# A minibinder against 5-hydroxyisourate hydrolase

The target is 5-hydroxyisourate hydrolase from Actinocorallia.

Target sequence: MSITIKVVDTVQGRPARDIPARLDAYDGTTWGPVGEDVTDAAGRIAFDAPGDGPFRARLGVGQYFRSAFPEVQVIFDPAAGRSLHVHIAPHAYSAAVVAE

Starting binder sequence: MEEVLRIDRDGIRAIITEYKTEDAVTYRISAYPDGDPEPYPLVIFVMLNPSLKDIAIASLKESAEELIDELAQ

Predicted starting complex, target first:
């Protein structure tokens, strides 16, 4: 299935480009890698993921903000949606799964 | 915030704390190198579906072990 991630810089109100991300899929026992990429100019990454989850997104937000947390991980179930929207700031973040 | 897991290894203490909101459970991993009172580095971990708790705890332990390995070098 296609899984998309979109990252927004809430300080500047802009897409957050060049954020490295890894997507993993849970096989019932362990996390297996799906892929790695960096966000594009629209702050987006797309993965072609096997199975129906759950998935784990690992976002290297410390590459974008020099903040106190180098990484944000989100575990989500694609049944609610296949787009993960993440909003970041130097000391705060939010994440939501969106049906798109 | 509530401490839910602690790993002491190689002179480093990693503490995992839990914060619940209406829509999600957030975990924070804080590592304390020996003799250093400041936590470093900090990893934020979010679980969007509470039914995934056992899977998330396994991932949290993995991330805490990786953090300790990185700091021990």

Every structure and binding outcome here is a prediction, with no experimental measurement behind it.

## The pairing strand and the helix

The first candidate, V43I+E66D, performs about as well in silico as the starting design and is set aside. Position 43, in the binder's fourth strand, only grazes the target's Glu71 and Gln73 as either valine or isoleucine. On the binder's helix, Glu66 forms a salt bridge with target Arg58, which the shorter aspartate does not maintain. That bridge therefore looks dispensable in this combination.

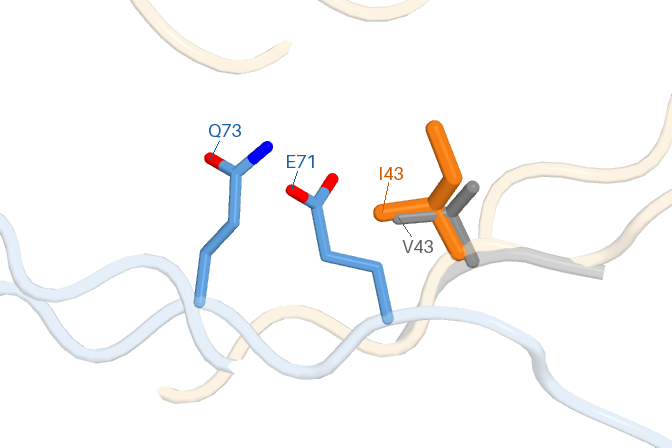
V43I beside target Glu71 and Gln73, with the old side chain in gray, the new one in orange and target residues in blue. Throughout, dashed lines are the polar contacts of just the one model drawn; some don't hold up in repeat predictions, and the text doesn't count them.

With F45I+S59T, computed binding goes up, making this the best design so far. In the fourth strand, Phe45 rests against the target's Gln73 and Ile75, while the smaller isoleucine keeps Gln73. On the helix, Ser59 hydrogen-bonds to target Arg56; threonine instead bonds to Trp31 and packs against Arg56 and Ile75. Its extra methyl group plausibly suits this partly nonpolar patch, although either mutation could be responsible.

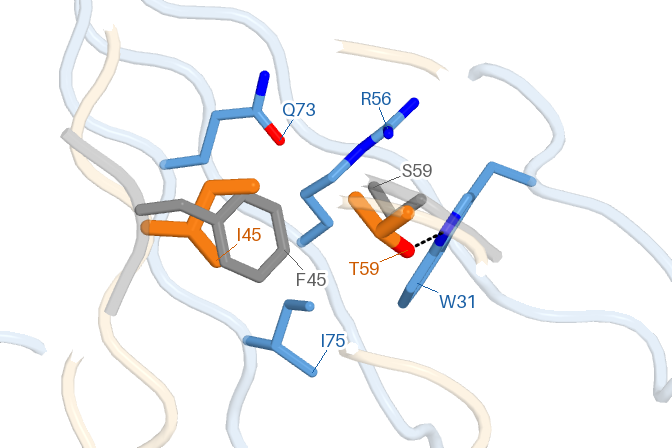
F45I+S59T with target Trp31, Arg56, Gln73 and Ile75.

M1G outperforms the best design so far in silico and is carried forward. Neither methionine nor glycine at the binder's N-terminus makes lasting contact with the target. Elsewhere, binder Val46 gains packing against target Val74, and binder Leu42 loses it against Phe69. These distant shifts do not clearly explain the gain.

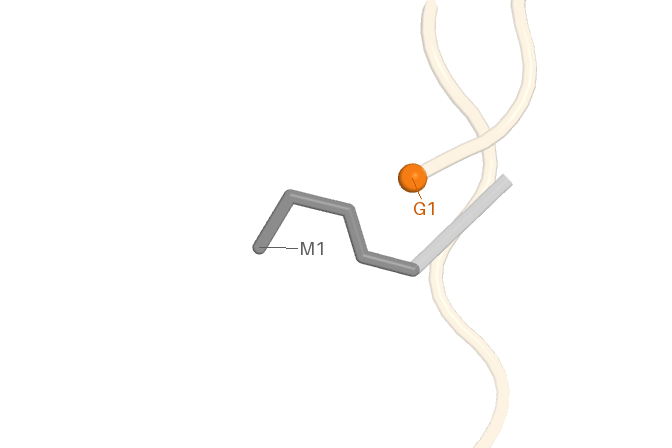
M1G, with no target residue near enough to draw.

V46I+A56S+E62K is expected to hurt binding severely and is dropped. The model can no longer place the binder with confidence, so only the old contacts can be read. Binder Val46 pairs its backbone with target Gln73 and Ile75 and packs against Val74 and Tyr93. On the helix, Ala56 skims target Ile75, and Glu62 forms a salt bridge with target Arg56. Isoleucine might crowd the paired strands, or lysine might repel the arginine, but neither effect is isolated.

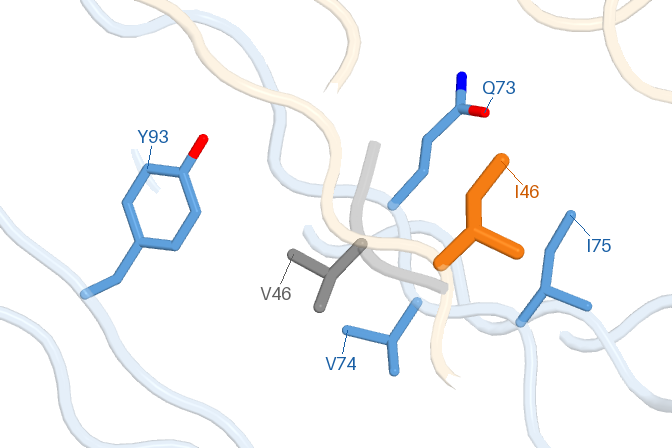
V46I with target Gln73, Val74, Ile75 and Tyr93.

## The start of the fourth strand and its neighbors

Computed binding goes down with I44G, which is not kept. Binder Ile44 has two jobs: its backbone hydrogen-bonds to target Glu71 and Gln73, and its side chain lies against the rings of Phe69 and Tyr93. Glycine preserves the bonds but loses the packing. New contacts from binder Pro41 to target Pro70, and from Leu42 to Phe69, apparently cannot compensate. Glycine's flexibility may also make the strand harder to hold in shape.

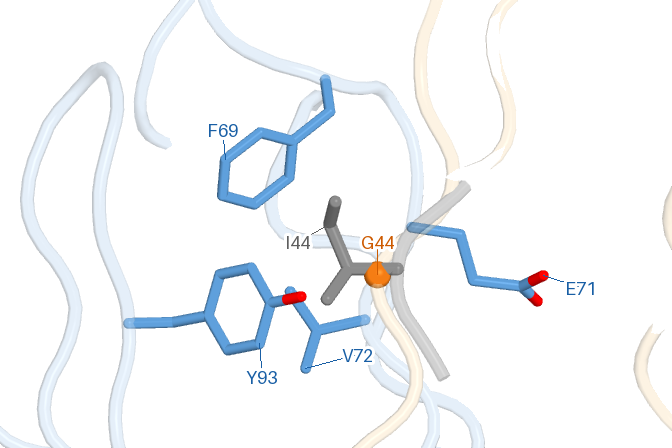
I44G with target Phe69, Glu71, Val72 and Tyr93.

L42V+M47A+S51K is expected to help and becomes the best design so far. In the loop entering the fourth strand, Leu42 sits against target Pro70; valine moves to Phe69, and binder Pro41 takes up Pro70. Position 47 only brushes target Ile75 before and after, and loop position 51 stays clear of the target. Binder Ile45 and Thr59 lose packing on Ile75. A better fit of the entry loop is a reasonable guess, though the three mutations are not tested separately.

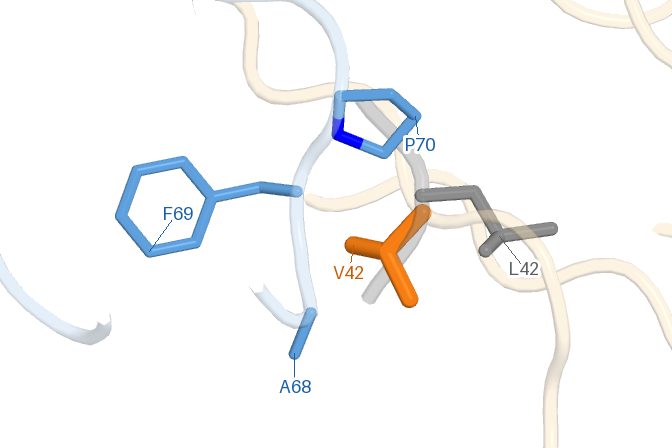
L42V with target Ala68, Phe69 and Pro70.

On this updated binder, I44G underperforms in silico and is discarded. Ile44 now packs against the target's Val72 as well as Phe69 and Tyr93, and glycine gives all of that up while retaining the backbone bonds. Binder Val46 picks up Tyr93, but Val43 loses Gln73. Strand pairing seems to need hydrophobic side-chain packing alongside it.

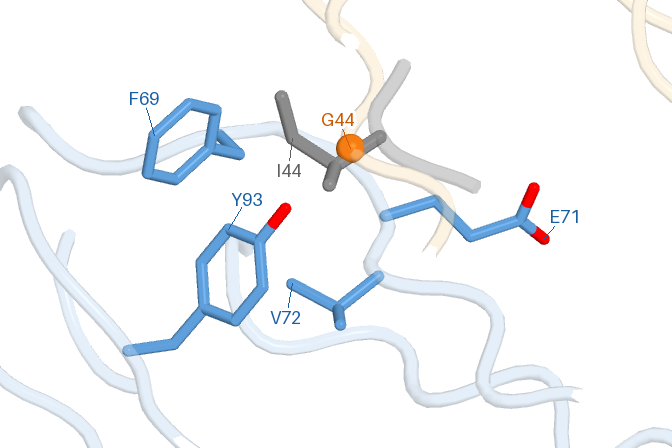
I44G in the updated binder, with target Phe69, Glu71, Val72 and Tyr93.

R6Q+T26Y+V43R lowers computed binding, so the best design so far stands. Position 6, in the binder's first strand, is away from the interface. In the third strand, tyrosine packs against target Tyr93, which Thr26 hardly reaches. Binder Val43 packs against target Glu71 and Gln73, whereas arginine forms a salt bridge with Glu71 and also comes close to the target's positively charged Arg58. In this pose, repulsion may offset the attraction, although the other mutations could contribute.

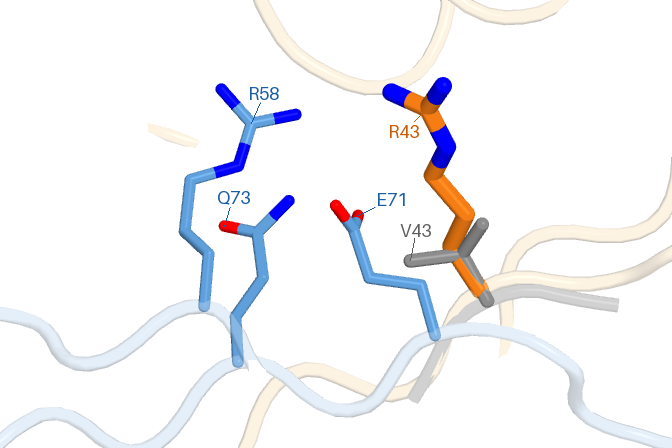
V43R with target Arg58, Glu71 and Gln73.

## The middle of the strand pair

I45L+V46Y+A47K brings a large drop in computed binding and is rejected. Binder Ile45 packs against target Gln73, while Val46 bonds to the Gln73 and Ile75 backbone and packs against Val74. Leucine and tyrosine make only glancing contact, and position 47 remains marginal as lysine.

The disruption spreads along the strand. Binder Ile44 loses target Val72, and Leu48 loses both its packing on Val74 and its backbone bond to Ile75, although Thr59 regains Ile75. A bulky tyrosine prying the strands apart would fit this pattern, but the neighboring mutations may share the blame.

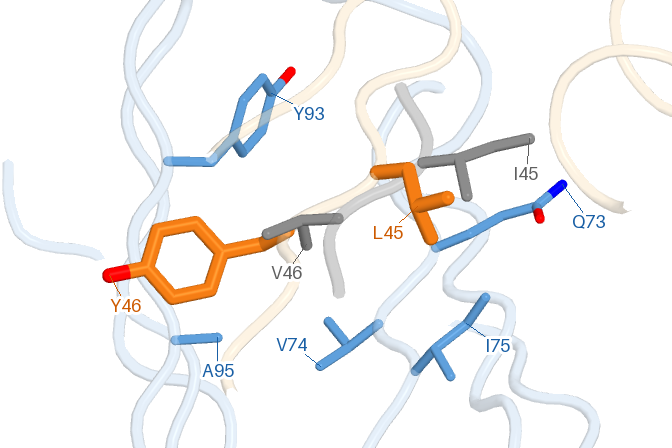
V46Y and I45L with target Gln73, Val74, Ile75, Tyr93 and Ala95.

## The edges of the interface

T26Y alone leaves computed binding about the same and is not adopted. The binder's new ring reaches target Tyr93, which threonine only grazes, while binder Val43 loses Gln73 and Ile55 loses Pro54. An added aromatic contact need not bring a net gain. The result also suggests that R6Q or V43R accounts for the earlier decline with R6Q+T26Y+V43R.

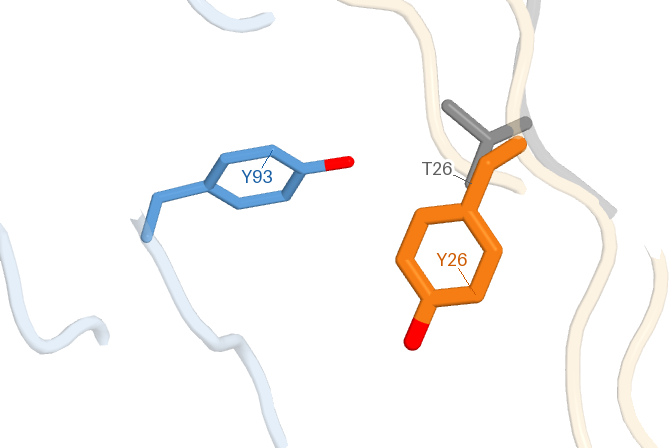
T26Y with target Tyr93.

Y40R makes no appreciable difference in silico, and Tyr40 stays. Neither side chain at this binder loop position engages the target steadily, which probably explains why replacing an aromatic ring with a positive charge matters so little.

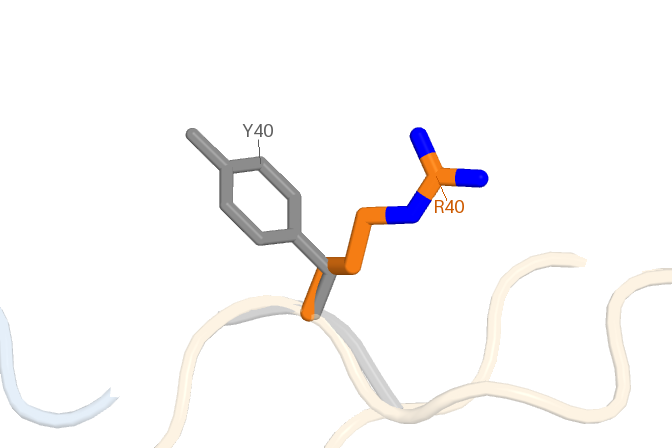
Y40R, with no target residue close enough to show.

Computed binding rises with V43R+L60A+E70R, which becomes the best design so far. Where binder Val43 packs against target Glu71 and Gln73, arginine now lies against Pro70, with neither the Glu71 salt bridge nor the close approach to Arg58 seen earlier. Binder helix positions 60 and 70 have no steady target contact before or after. Thr59 regains target Ile75, while Ile44 loses its backbone bond to Glu71 and Ile55 loses Pro54.

Arginine's effect may depend on where it settles, since its long hydrocarbon stem can pack against a proline ring. The helix mutations could also act indirectly, so the credit belongs to the set.

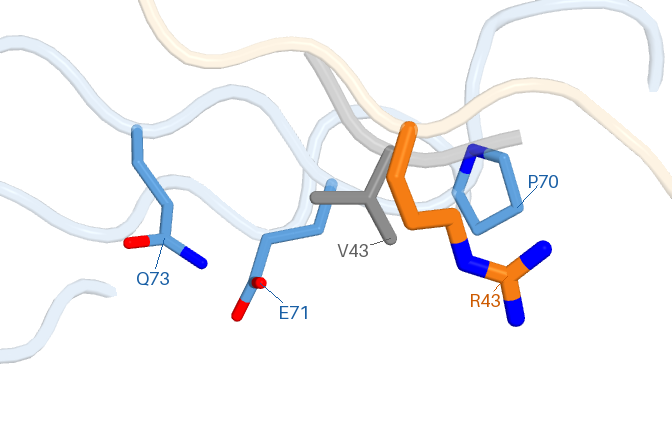
V43R with target Pro70, Glu71 and Gln73.

T26Y+Y27H roughly matches the best design so far in silico and is left behind. The binder's Tyr26 again packs against target Tyr93, while neighboring position 27 stays out of contact as tyrosine or histidine. Binder Ile44 loses target Val72, so packing gained in one place may be balanced by packing lost nearby.

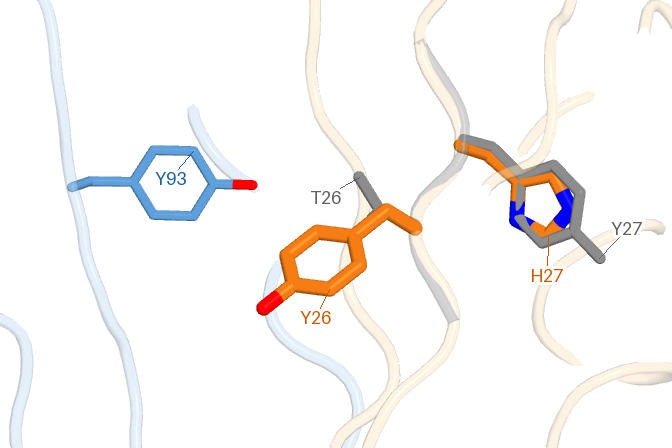
T26Y+Y27H with target Tyr93.

## The fourth strand against Phe69 and Pro70

R43A+A47P is expected to hurt and is not retained. Binder Arg43 packs against target Pro70, whereas alanine contacts Glu71. Binder Pro41 shifts from Pro70 to Phe69, Arg28 also meets Phe69, and Ile44 recovers its backbone bond to Glu71. Position 47 still only skims target Ile75, but proline lacks an amide hydrogen and fits poorly in most strands. Either strand strain or the lost Pro70 packing could explain the decline.

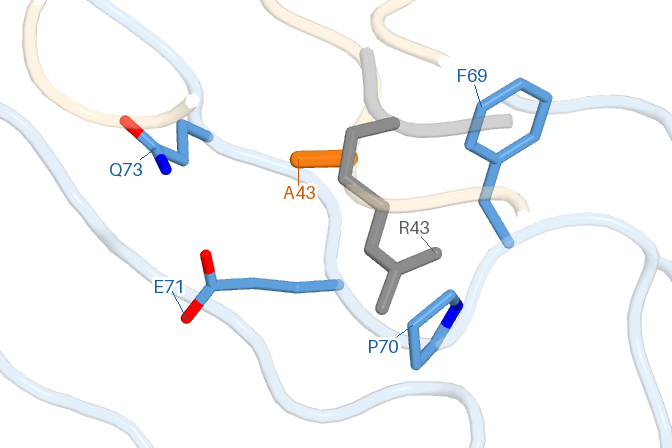
R43A with target Phe69, Pro70, Glu71 and Gln73.

The candidate I44G+I57V+E65N underperforms in silico and is set aside. Binder helix positions 57 and 65 do not engage the target in either form. Glycine at 44 bonds to the backbone of target Glu71 as well as Gln73, but forfeits isoleucine's packing on Phe69, Val72 and Tyr93. Binder Val46 gains Tyr93, and Arg43 leaves Pro70. Given its earlier results, I44G is the likeliest cause.

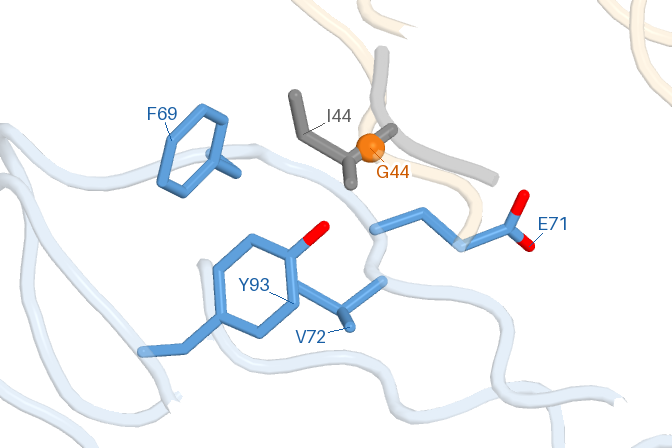
I44G, from I44G+I57V+E65N, with target Phe69, Glu71, Val72 and Tyr93.

I44G by itself also reduces computed binding, so Ile44 remains. The same hydrophobic packing disappears, despite the restored bond to target Glu71 and binder Val46 reaching Tyr93. Binder Arg43 moves off Pro70 and toward the like-charged Arg58. The glycine is thus enough to cause a decline, perhaps partly by letting its neighbor slip.

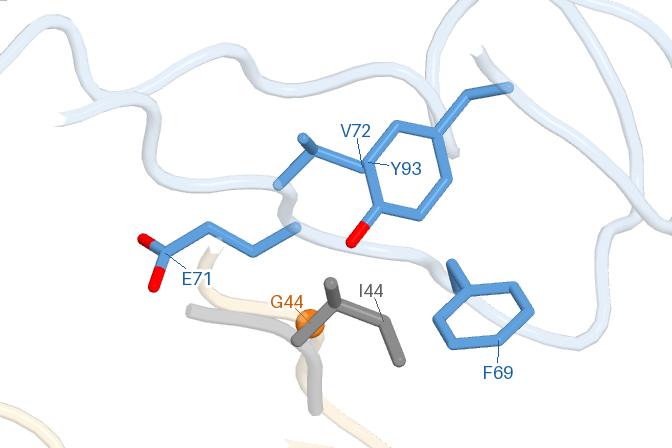
I44G alone, with target Phe69, Glu71, Val72 and Tyr93.

With T26Y+I44G, computed binding falls, and the pair is discarded. Binder Tyr26 and Val46 both pack against target Tyr93, but glycine again loses the contacts with Phe69, Val72 and Tyr93, and binder Arg43 drifts from Pro70 toward Arg58. Reaching Tyr93 from other positions apparently cannot replace an isoleucine that spans the whole patch.

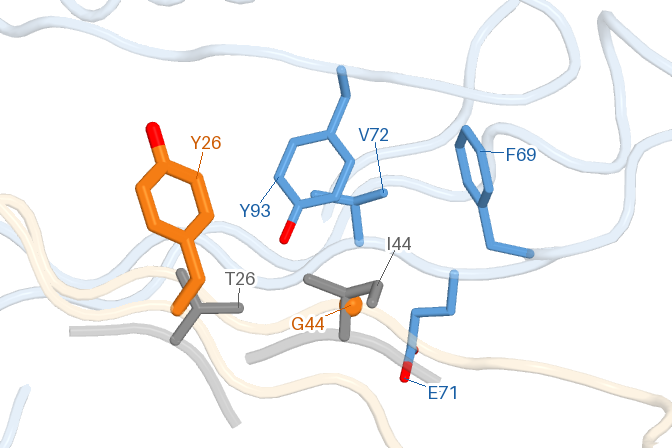
T26Y+I44G with target Phe69, Glu71, Val72 and Tyr93.

## The whole interface

The best design overall carries M1G+L42V+V43R+F45I+M47A+S51K+S59T+L60A+E70R. It far outperforms the starting design in silico, and its interface is predicted with confidence.

Final binder sequence: GEEVLRIDRDGIRAIITEYKTEDAVTYRISAYPDGDPEPYPVRIIVALNPKLKDIAIATAKESAEELIDRLAQ

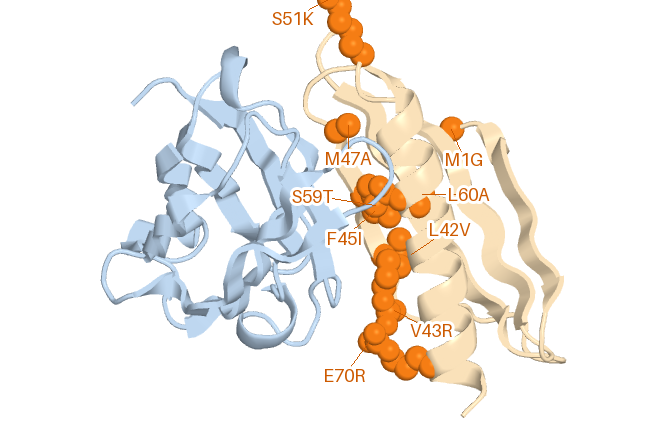
The final complex, with the target in pale blue, the binder in pale orange and side chains that differ from the start as orange spheres.

The predictions favor a binder strand that pairs with the target's backbone at Gln73 and Ile75, through binder positions 44, 46 and 48. The best-supported requirement is a hydrophobic side chain at 44, where isoleucine covers target Phe69, Val72 and Tyr93. Compact Val46 fits against Val74, Ile45 rests on Gln73, and Leu48 reaches Val74, Phe76, Ala95 and Ala96. At the strand's entrance, binder Pro41, Val42 and Arg43 cover target Phe69 and Pro70.

Beyond the strand, the favored design uses nonpolar Leu52 against target Pro54, Ile75 and Phe76, and Ile55 against the target's Tyr26 and Trp31. Small hydroxyl-bearing residues on the helix supply hydrogen bonds, from Thr59 to Trp31 and from Ser63 to Gln73. Binder Glu66 pairs with target Arg58, though that bridge appears optional.

Above all, the predictions argue against glycine at binder position 44. With less certainty, because these mutations come in groups, they discourage larger residues at 46, proline at 47 and positive charges placed near the target's Arg56 or Arg58. Extra aromatic contact with target Tyr93 from binder position 26 offers no predicted advantage.